Scientist: The target is a phage tail protein from Acinetobacter, possibly just one domain of it.

Its sequence is: MGYIVKLTDSGKYLIPDNEGLLTTTDSKEKAVEFGQIDDEESAKLTAHSFSGGMTTGVDFIIEKV

The starting minibinder, 93 residues long, is: SEGRRIFNEFVSLQKEFSELMNKLKNAEKGSKEFEELEEEIEEVIEESEDLLEELKEVLEESEGDERDEIRSIIRVMKWVIKNDIKHLNKLVQ

Predicted structure:
Amino acid sequence: MGYIVKLTDSGKYLIPDNEGLLTTTDSKEKAVEFGQIDDEESAKLTAHSFSGGMTTGVDFIIEKV
Amino acid sequence: SEGRRIFNEFVSLQKEFSELMNKLKNAEKGSKEFEELEEEIEEVIEESEDLLEELKEVLEESEGDERDEIRSIIRVMKWVIKNDIKHLNKLVQ
């Protein structure tokens, strides 16, 4: 059981690339396999890191999977 | 737990990173302010890397569920640090 990050503007999900840089995918299956995060706090931090800083959190949804 | 303490410190550093990056975005490139902010951000990244190395040491002494939790935290910390560096590089160029 874990979490994935969904971008509200695009509907895409966060995954790491082969080098560990955060990027996006249309595939929920790939996000579950490669971008799954064990706890909600870590998922929120990952979302903020992708955005390049802290926002009020309106750009992301943390989905339980 | 020791892993959770280290992660909480890491989260605090990322809040500082975010605040400094906001200031850097609004600073004039080439100014003294820009250079000073860049140095402060580089220090925050170095501190973040030091926490990651500390957590790796804690991992070596951990077992069971705690070990699984620490591995998960390390994975996220690695992503965040790499992306922090990427974001700084974008602004500095």

What is the site like?

Colleague: The binder's first and third helices lie against a patch that includes the target's nonpolar Leu21, Leu22, Ile37, Leu45 and Met54, along with acidic side chains and accessible backbone. All structures and binding changes here come from computation, with nothing measured in a lab.

Scientist: What does K15E do in the binder's first helix, where lysine grazes target Met54?

Colleague: Computed binding holds level. Glutamate rests against Met54, but the charge here seems to matter little, and the starting design stays.

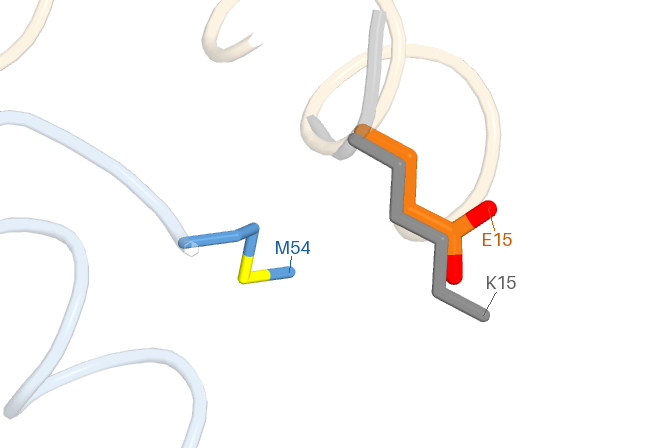
K15E beside target Met54, with the old side chain gray, the new one orange and target residues blue. Here and below, any dashes link polar atoms that lie close in one sampled model; the description keeps to bonds found in a majority of the models.

Scientist: Arg75, in the binder's third helix, hydrogen-bonds to the backbone of target Phe34 and Gln36. What about R75N?

Colleague: Computed binding goes down sharply. Asparagine makes no lasting contact, probably because it is too short to reach that backbone.

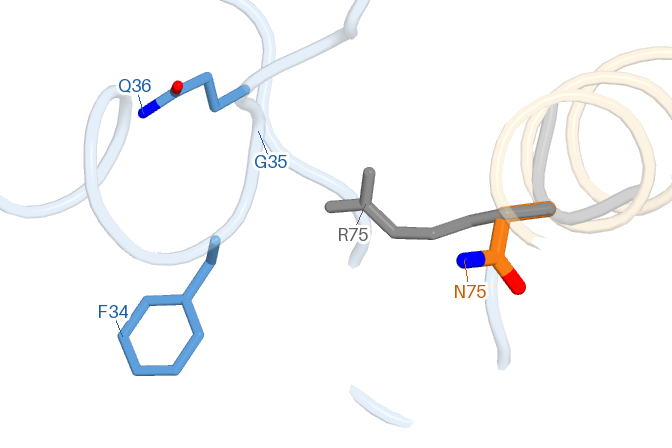
R75N with target Phe34, Gly35 and Gln36.

Scientist: And K25Y, where the first-helix lysine only brushes target Gly52?

Colleague: It is predicted to be tolerated. The tyrosine lies against target Met54, but this extra contact brings no clear gain, so the mutant is set aside.

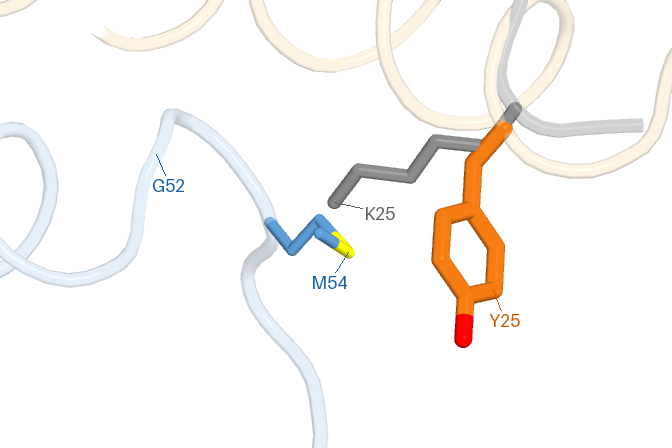
K25Y with target Gly52 and Met54.

Scientist: Binder Trp79, in the third helix, nestles among target Pro16, Leu22, Gly35, Ile37 and Thr46. How does W79M fare?

Colleague: It is expected to reduce affinity. Methionine keeps only Pro16 and Leu22, suggesting that a slim chain cannot cover the same surface as two fused rings. New contacts from binder Lys15 to target Met54 and binder Asn83 to target Ser49 do not compensate.

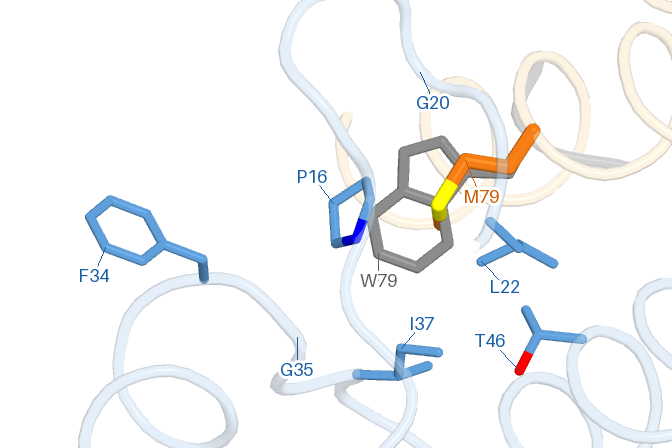
W79M among target Pro16, Leu22, Gly35, Ile37 and Thr46.

Scientist: What if W79F puts phenylalanine among those same five target residues?

Colleague: That is predicted to be very damaging. The mutant cannot be placed reliably on the target, so there are no contacts to interpret. Being aromatic is apparently not enough.

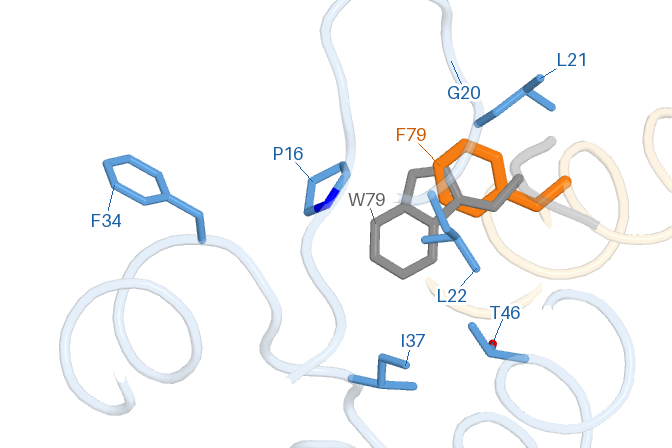
W79F with target Pro16, Leu22, Ile37 and Thr46.

Scientist: One helical turn along, binder Asn83 touches target Leu22. What happens with N83Q?

Colleague: Computed binding goes up, making this the best design so far. Glutamine still touches Leu22, hydrogen-bonds to its backbone and also meets target Ser49. One extra methylene probably brings the amide within bonding distance.

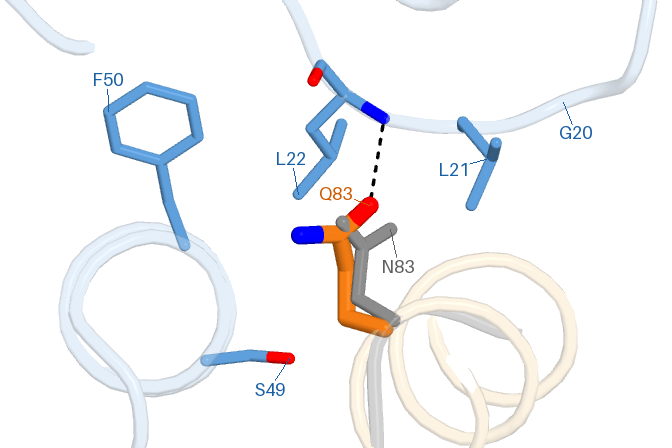
N83Q with target Leu21, Leu22 and Ser49.

Scientist: With Gln83 carried forward, binder Trp79 has the same five partners. What does W79M do in this setting?

Colleague: The replacement is again predicted to be damaging. Methionine only skims target Pro16, Gly20, Leu22 and Thr46, so the new hydrogen bond nearby does not seem to make tryptophan dispensable.

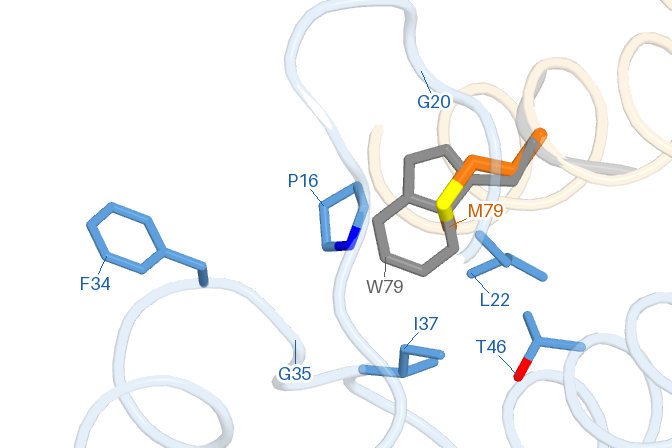
W79M in the Gln83 design, with target Pro16, Gly20, Leu22 and Thr46.

Scientist: Glu39, in the binder's second helix, has no stable contact with the target. And E39R?

Colleague: Predicted affinity hardly moves. Arginine finds no partner either, presumably being too far from the interface, and glutamate stays.

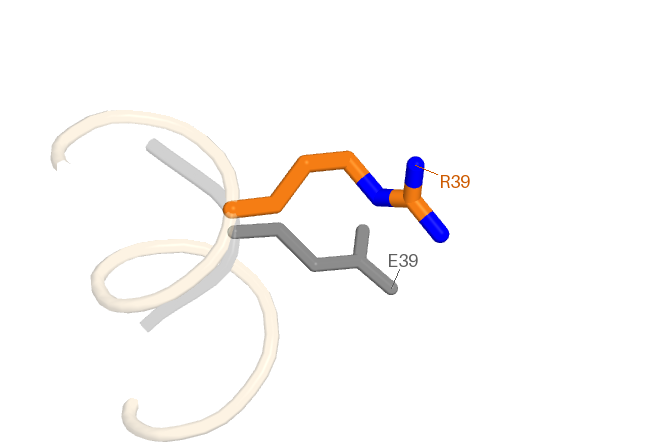
E39R, with no target residue near enough to draw.

Scientist: In the best design so far, first-helix Ser18 lightly touches target Gly53 and Met54. What comes of S18G?

Colleague: It is predicted to be tolerated, but is not kept. The glycine backbone hydrogen-bonds to target Thr55, while binder Val76 loses a contact with target Ile37. The serine side chain appears to contribute little.

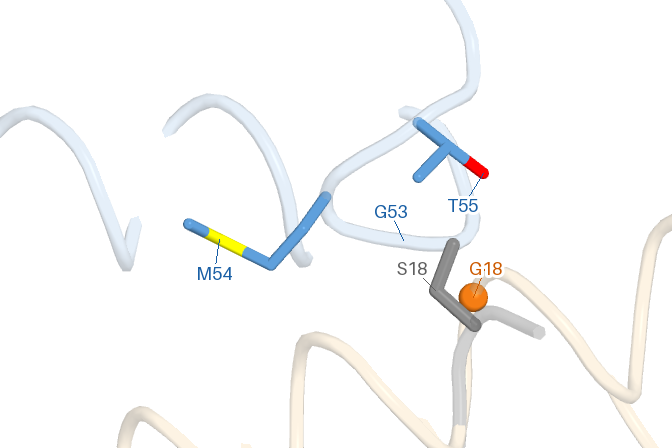
S18G with target Gly53, Met54 and Thr55.

Scientist: How about W79L, at the binder tryptophan spanning target Pro16, Leu22, Gly35, Ile37 and Thr46?

Colleague: Computed binding goes down a long way. Leucine reaches only target Gly20 and Leu22, and binder Val76 parts from Ile37. All three smaller hydrophobic replacements fall short, which points to a need for tryptophan's size and flat shape.

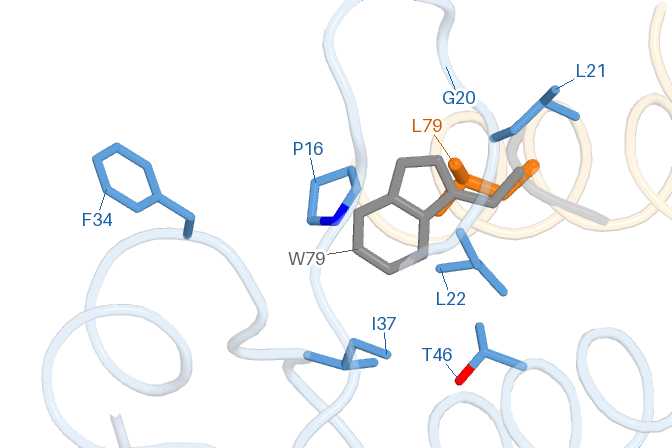
W79L with target Pro16, Gly20, Leu22 and Ile37.

Scientist: Ser72, in the binder's third helix, touches target Asp38 and hydrogen-bonds to it. What does S72A do?

Colleague: Expected affinity is about the same, and serine stays. Alanine still touches Asp38 without the hydrogen bond, and binder Val76 loses target Ile37. Neither interaction looks essential; a hydrogen bond can be worth little when water can take its place.

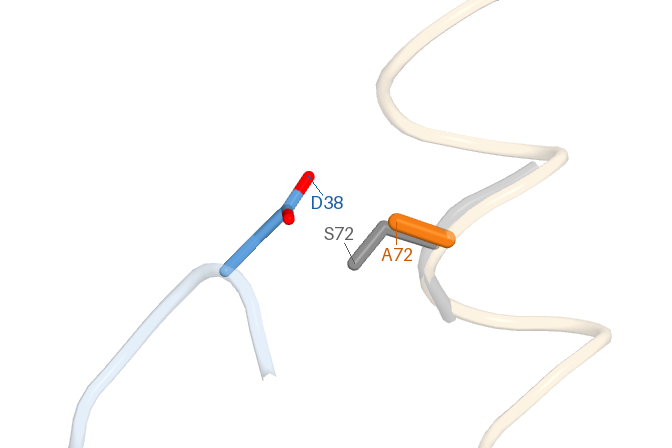
S72A beside target Asp38.

Scientist: Binder Gln14, in the first helix, leans on target Leu45. What about Q14I?

Colleague: That is expected to reduce affinity. Isoleucine also contacts just Leu45, so the contacts do not explain the drop.

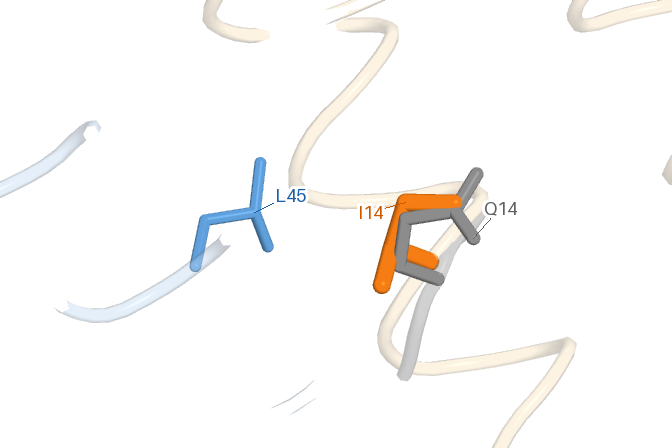
Q14I beside target Leu45.

Scientist: And V80R, where the third-helix valine sits against target Leu45 and Ser49?

Colleague: The prediction is that it is severely damaging, and no dependable bound arrangement emerges. A long, charged side chain probably cannot fit where the small nonpolar one sits.

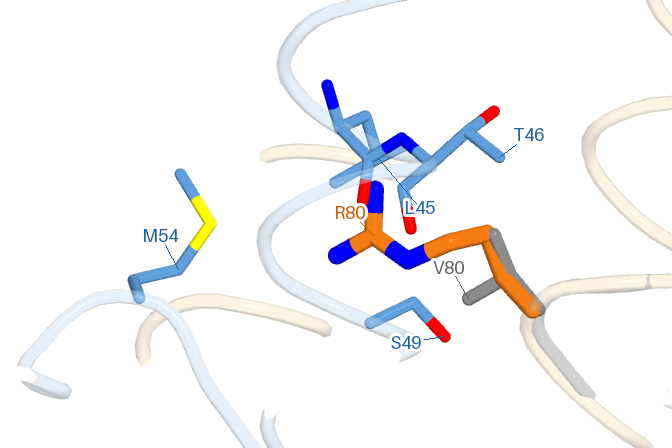
V80R laid onto the earlier design's pose, with target Leu45, Thr46, Ser49 and Met54.

Scientist: Binder Lys15 has no persistent target contact at this stage. How does K15A fare?

Colleague: Computed binding is essentially unchanged, so lysine remains. Alanine just grazes target Met54. Together with K15E, this suggests a permissive position.

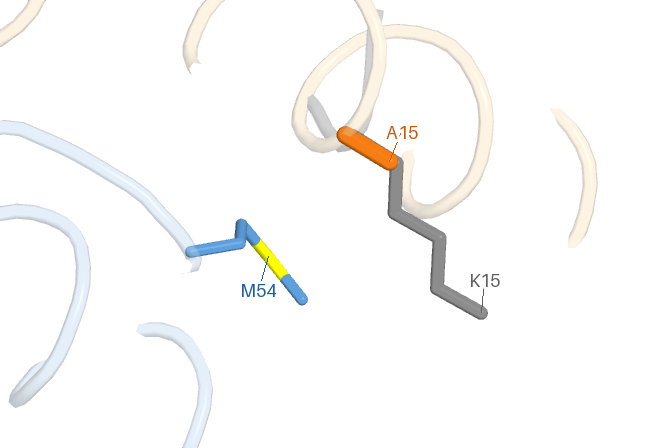
K15A beside target Met54.

Scientist: Lys86, in the binder's third helix, lies against target Leu21. What happens with K86H?

Colleague: It is predicted to be advantageous, and joins N83Q in the best design so far. Histidine keeps the Leu21 contact, and binder Lys82 and Gln83 now touch that leucine too. The compact ring may let this stretch of helix settle more snugly.

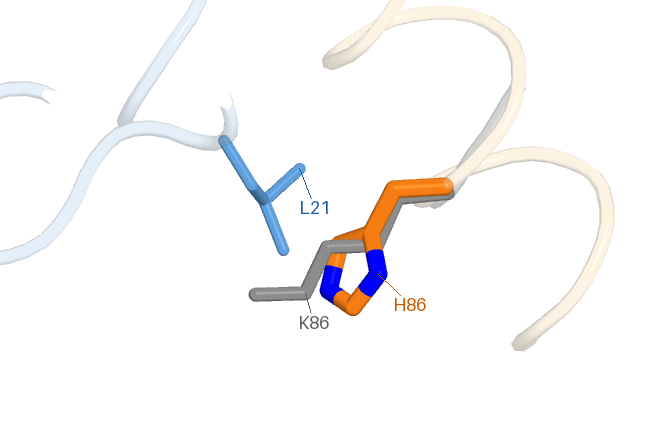
K86H beside target Leu21.

Scientist: Binder Gln83 now touches target Leu21, Leu22 and Ser49, and bonds to the Leu22 backbone. What does Q83I do?

Colleague: Computed binding goes down steeply. Isoleucine touches all three, but its side chain cannot form the hydrogen bond. Binder Val76 and Trp79 also lose target Ile37 and Gly35, respectively, and binder His87 loses its bond to the backbone of target Phe50. Asparagine lacks the Leu22 bond too, so this position likely needs both reach and a polar tip.

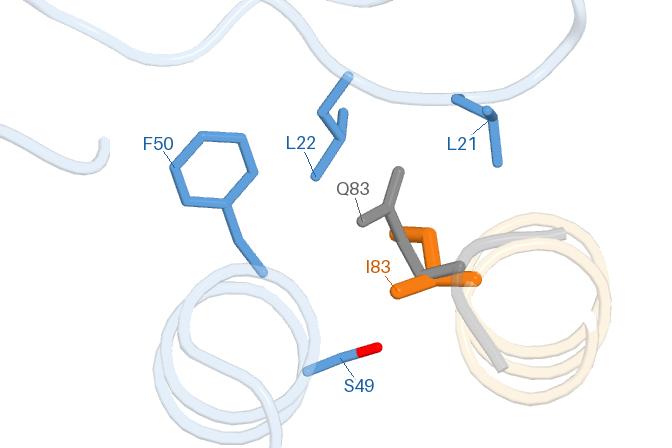
Q83I with target Leu21, Leu22, Ser49 and Phe50.

Scientist: Binder Gln14 still contacts only target Leu45. What about Q14F?

Colleague: This replacement is expected to enhance affinity, and is carried forward with N83Q and K86H. Phenylalanine keeps Leu45 and adds target His48, Ser49, Gly53 and Met54. Given the isoleucine result, the benefit probably comes from the ring's breadth and reach more than from hydrophobicity alone.

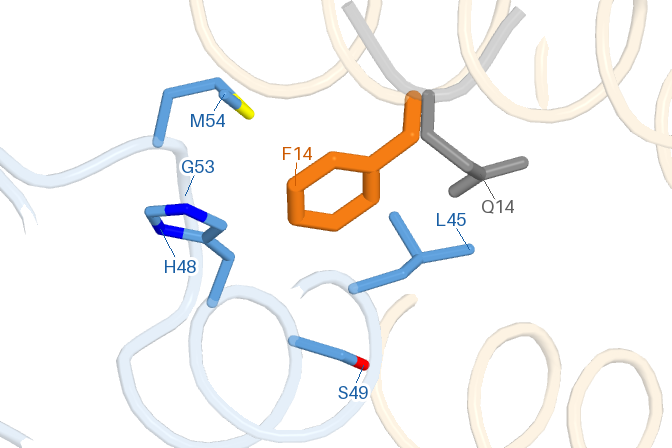
Q14F with target Leu45, His48, Ser49, Gly53 and Met54.

Scientist: With binder Phe14 against those five target residues, what does F14E do?

Colleague: It is expected to reduce affinity greatly. Glutamate retains only Leu45. Binder Lys15 also loses a contact with target Met54, and binder Arg75 its bond to the backbone of target Phe34. The likely cost is lost packing plus a charge beside nonpolar surface.

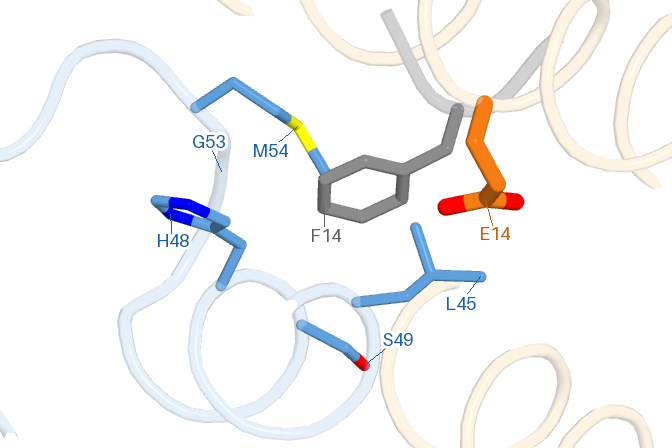
F14E with target Leu45, His48, Ser49, Gly53 and Met54.

Scientist: Which design comes out best overall?

Colleague: The one combining Q14F, N83Q and K86H. Its computed binding is far above that of the starting design, and its interface is predicted with confidence.

Its sequence is: SEGRRIFNEFVSLFKEFSELMNKLKNAEKGSKEFEELEEEIEEVIEESEDLLEELKEVLEESEGDERDEIRSIIRVMKWVIKQDIHHLNKLVQ

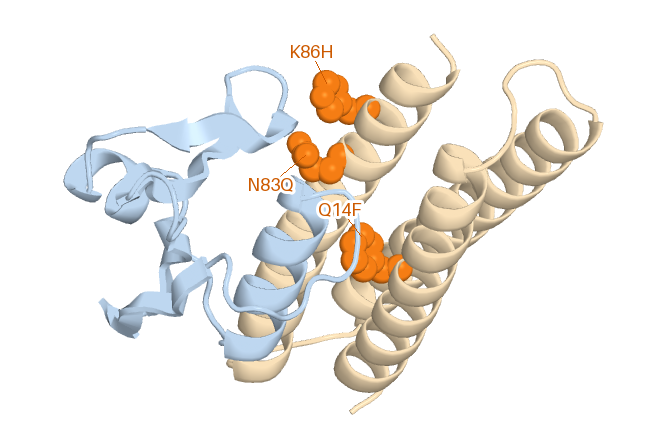
The final complex, with the target pale blue, the binder pale orange and the side chains changed by Q14F, N83Q and K86H as orange spheres.

Scientist: So what does this target want from a binder?

Colleague: The predictions favor two broad aromatic side chains on the binder: Trp79 against target Pro16, Leu22 and Ile37, and Phe14 stretching from target Leu45 to Met54. They also favor polar side chains long enough to bond to the target's backbone, with Arg75 reaching Phe34 and Gln36, and Gln83 reaching Leu22. A small nonpolar valine suits binder position 80, and histidine is preferred over lysine at 86, beside target Leu21. Binder Phe7, Phe10, Lys82 and His87 also line the interface, though no replacement tests them.

Binder positions 15, 18, 25, 39 and 72 look forgiving for the replacements tried. The predictions argue against shrinking Trp79 or Arg75, giving up the hydrogen bond at 83, putting a bulky charge at 80, or placing isoleucine or glutamate at 14.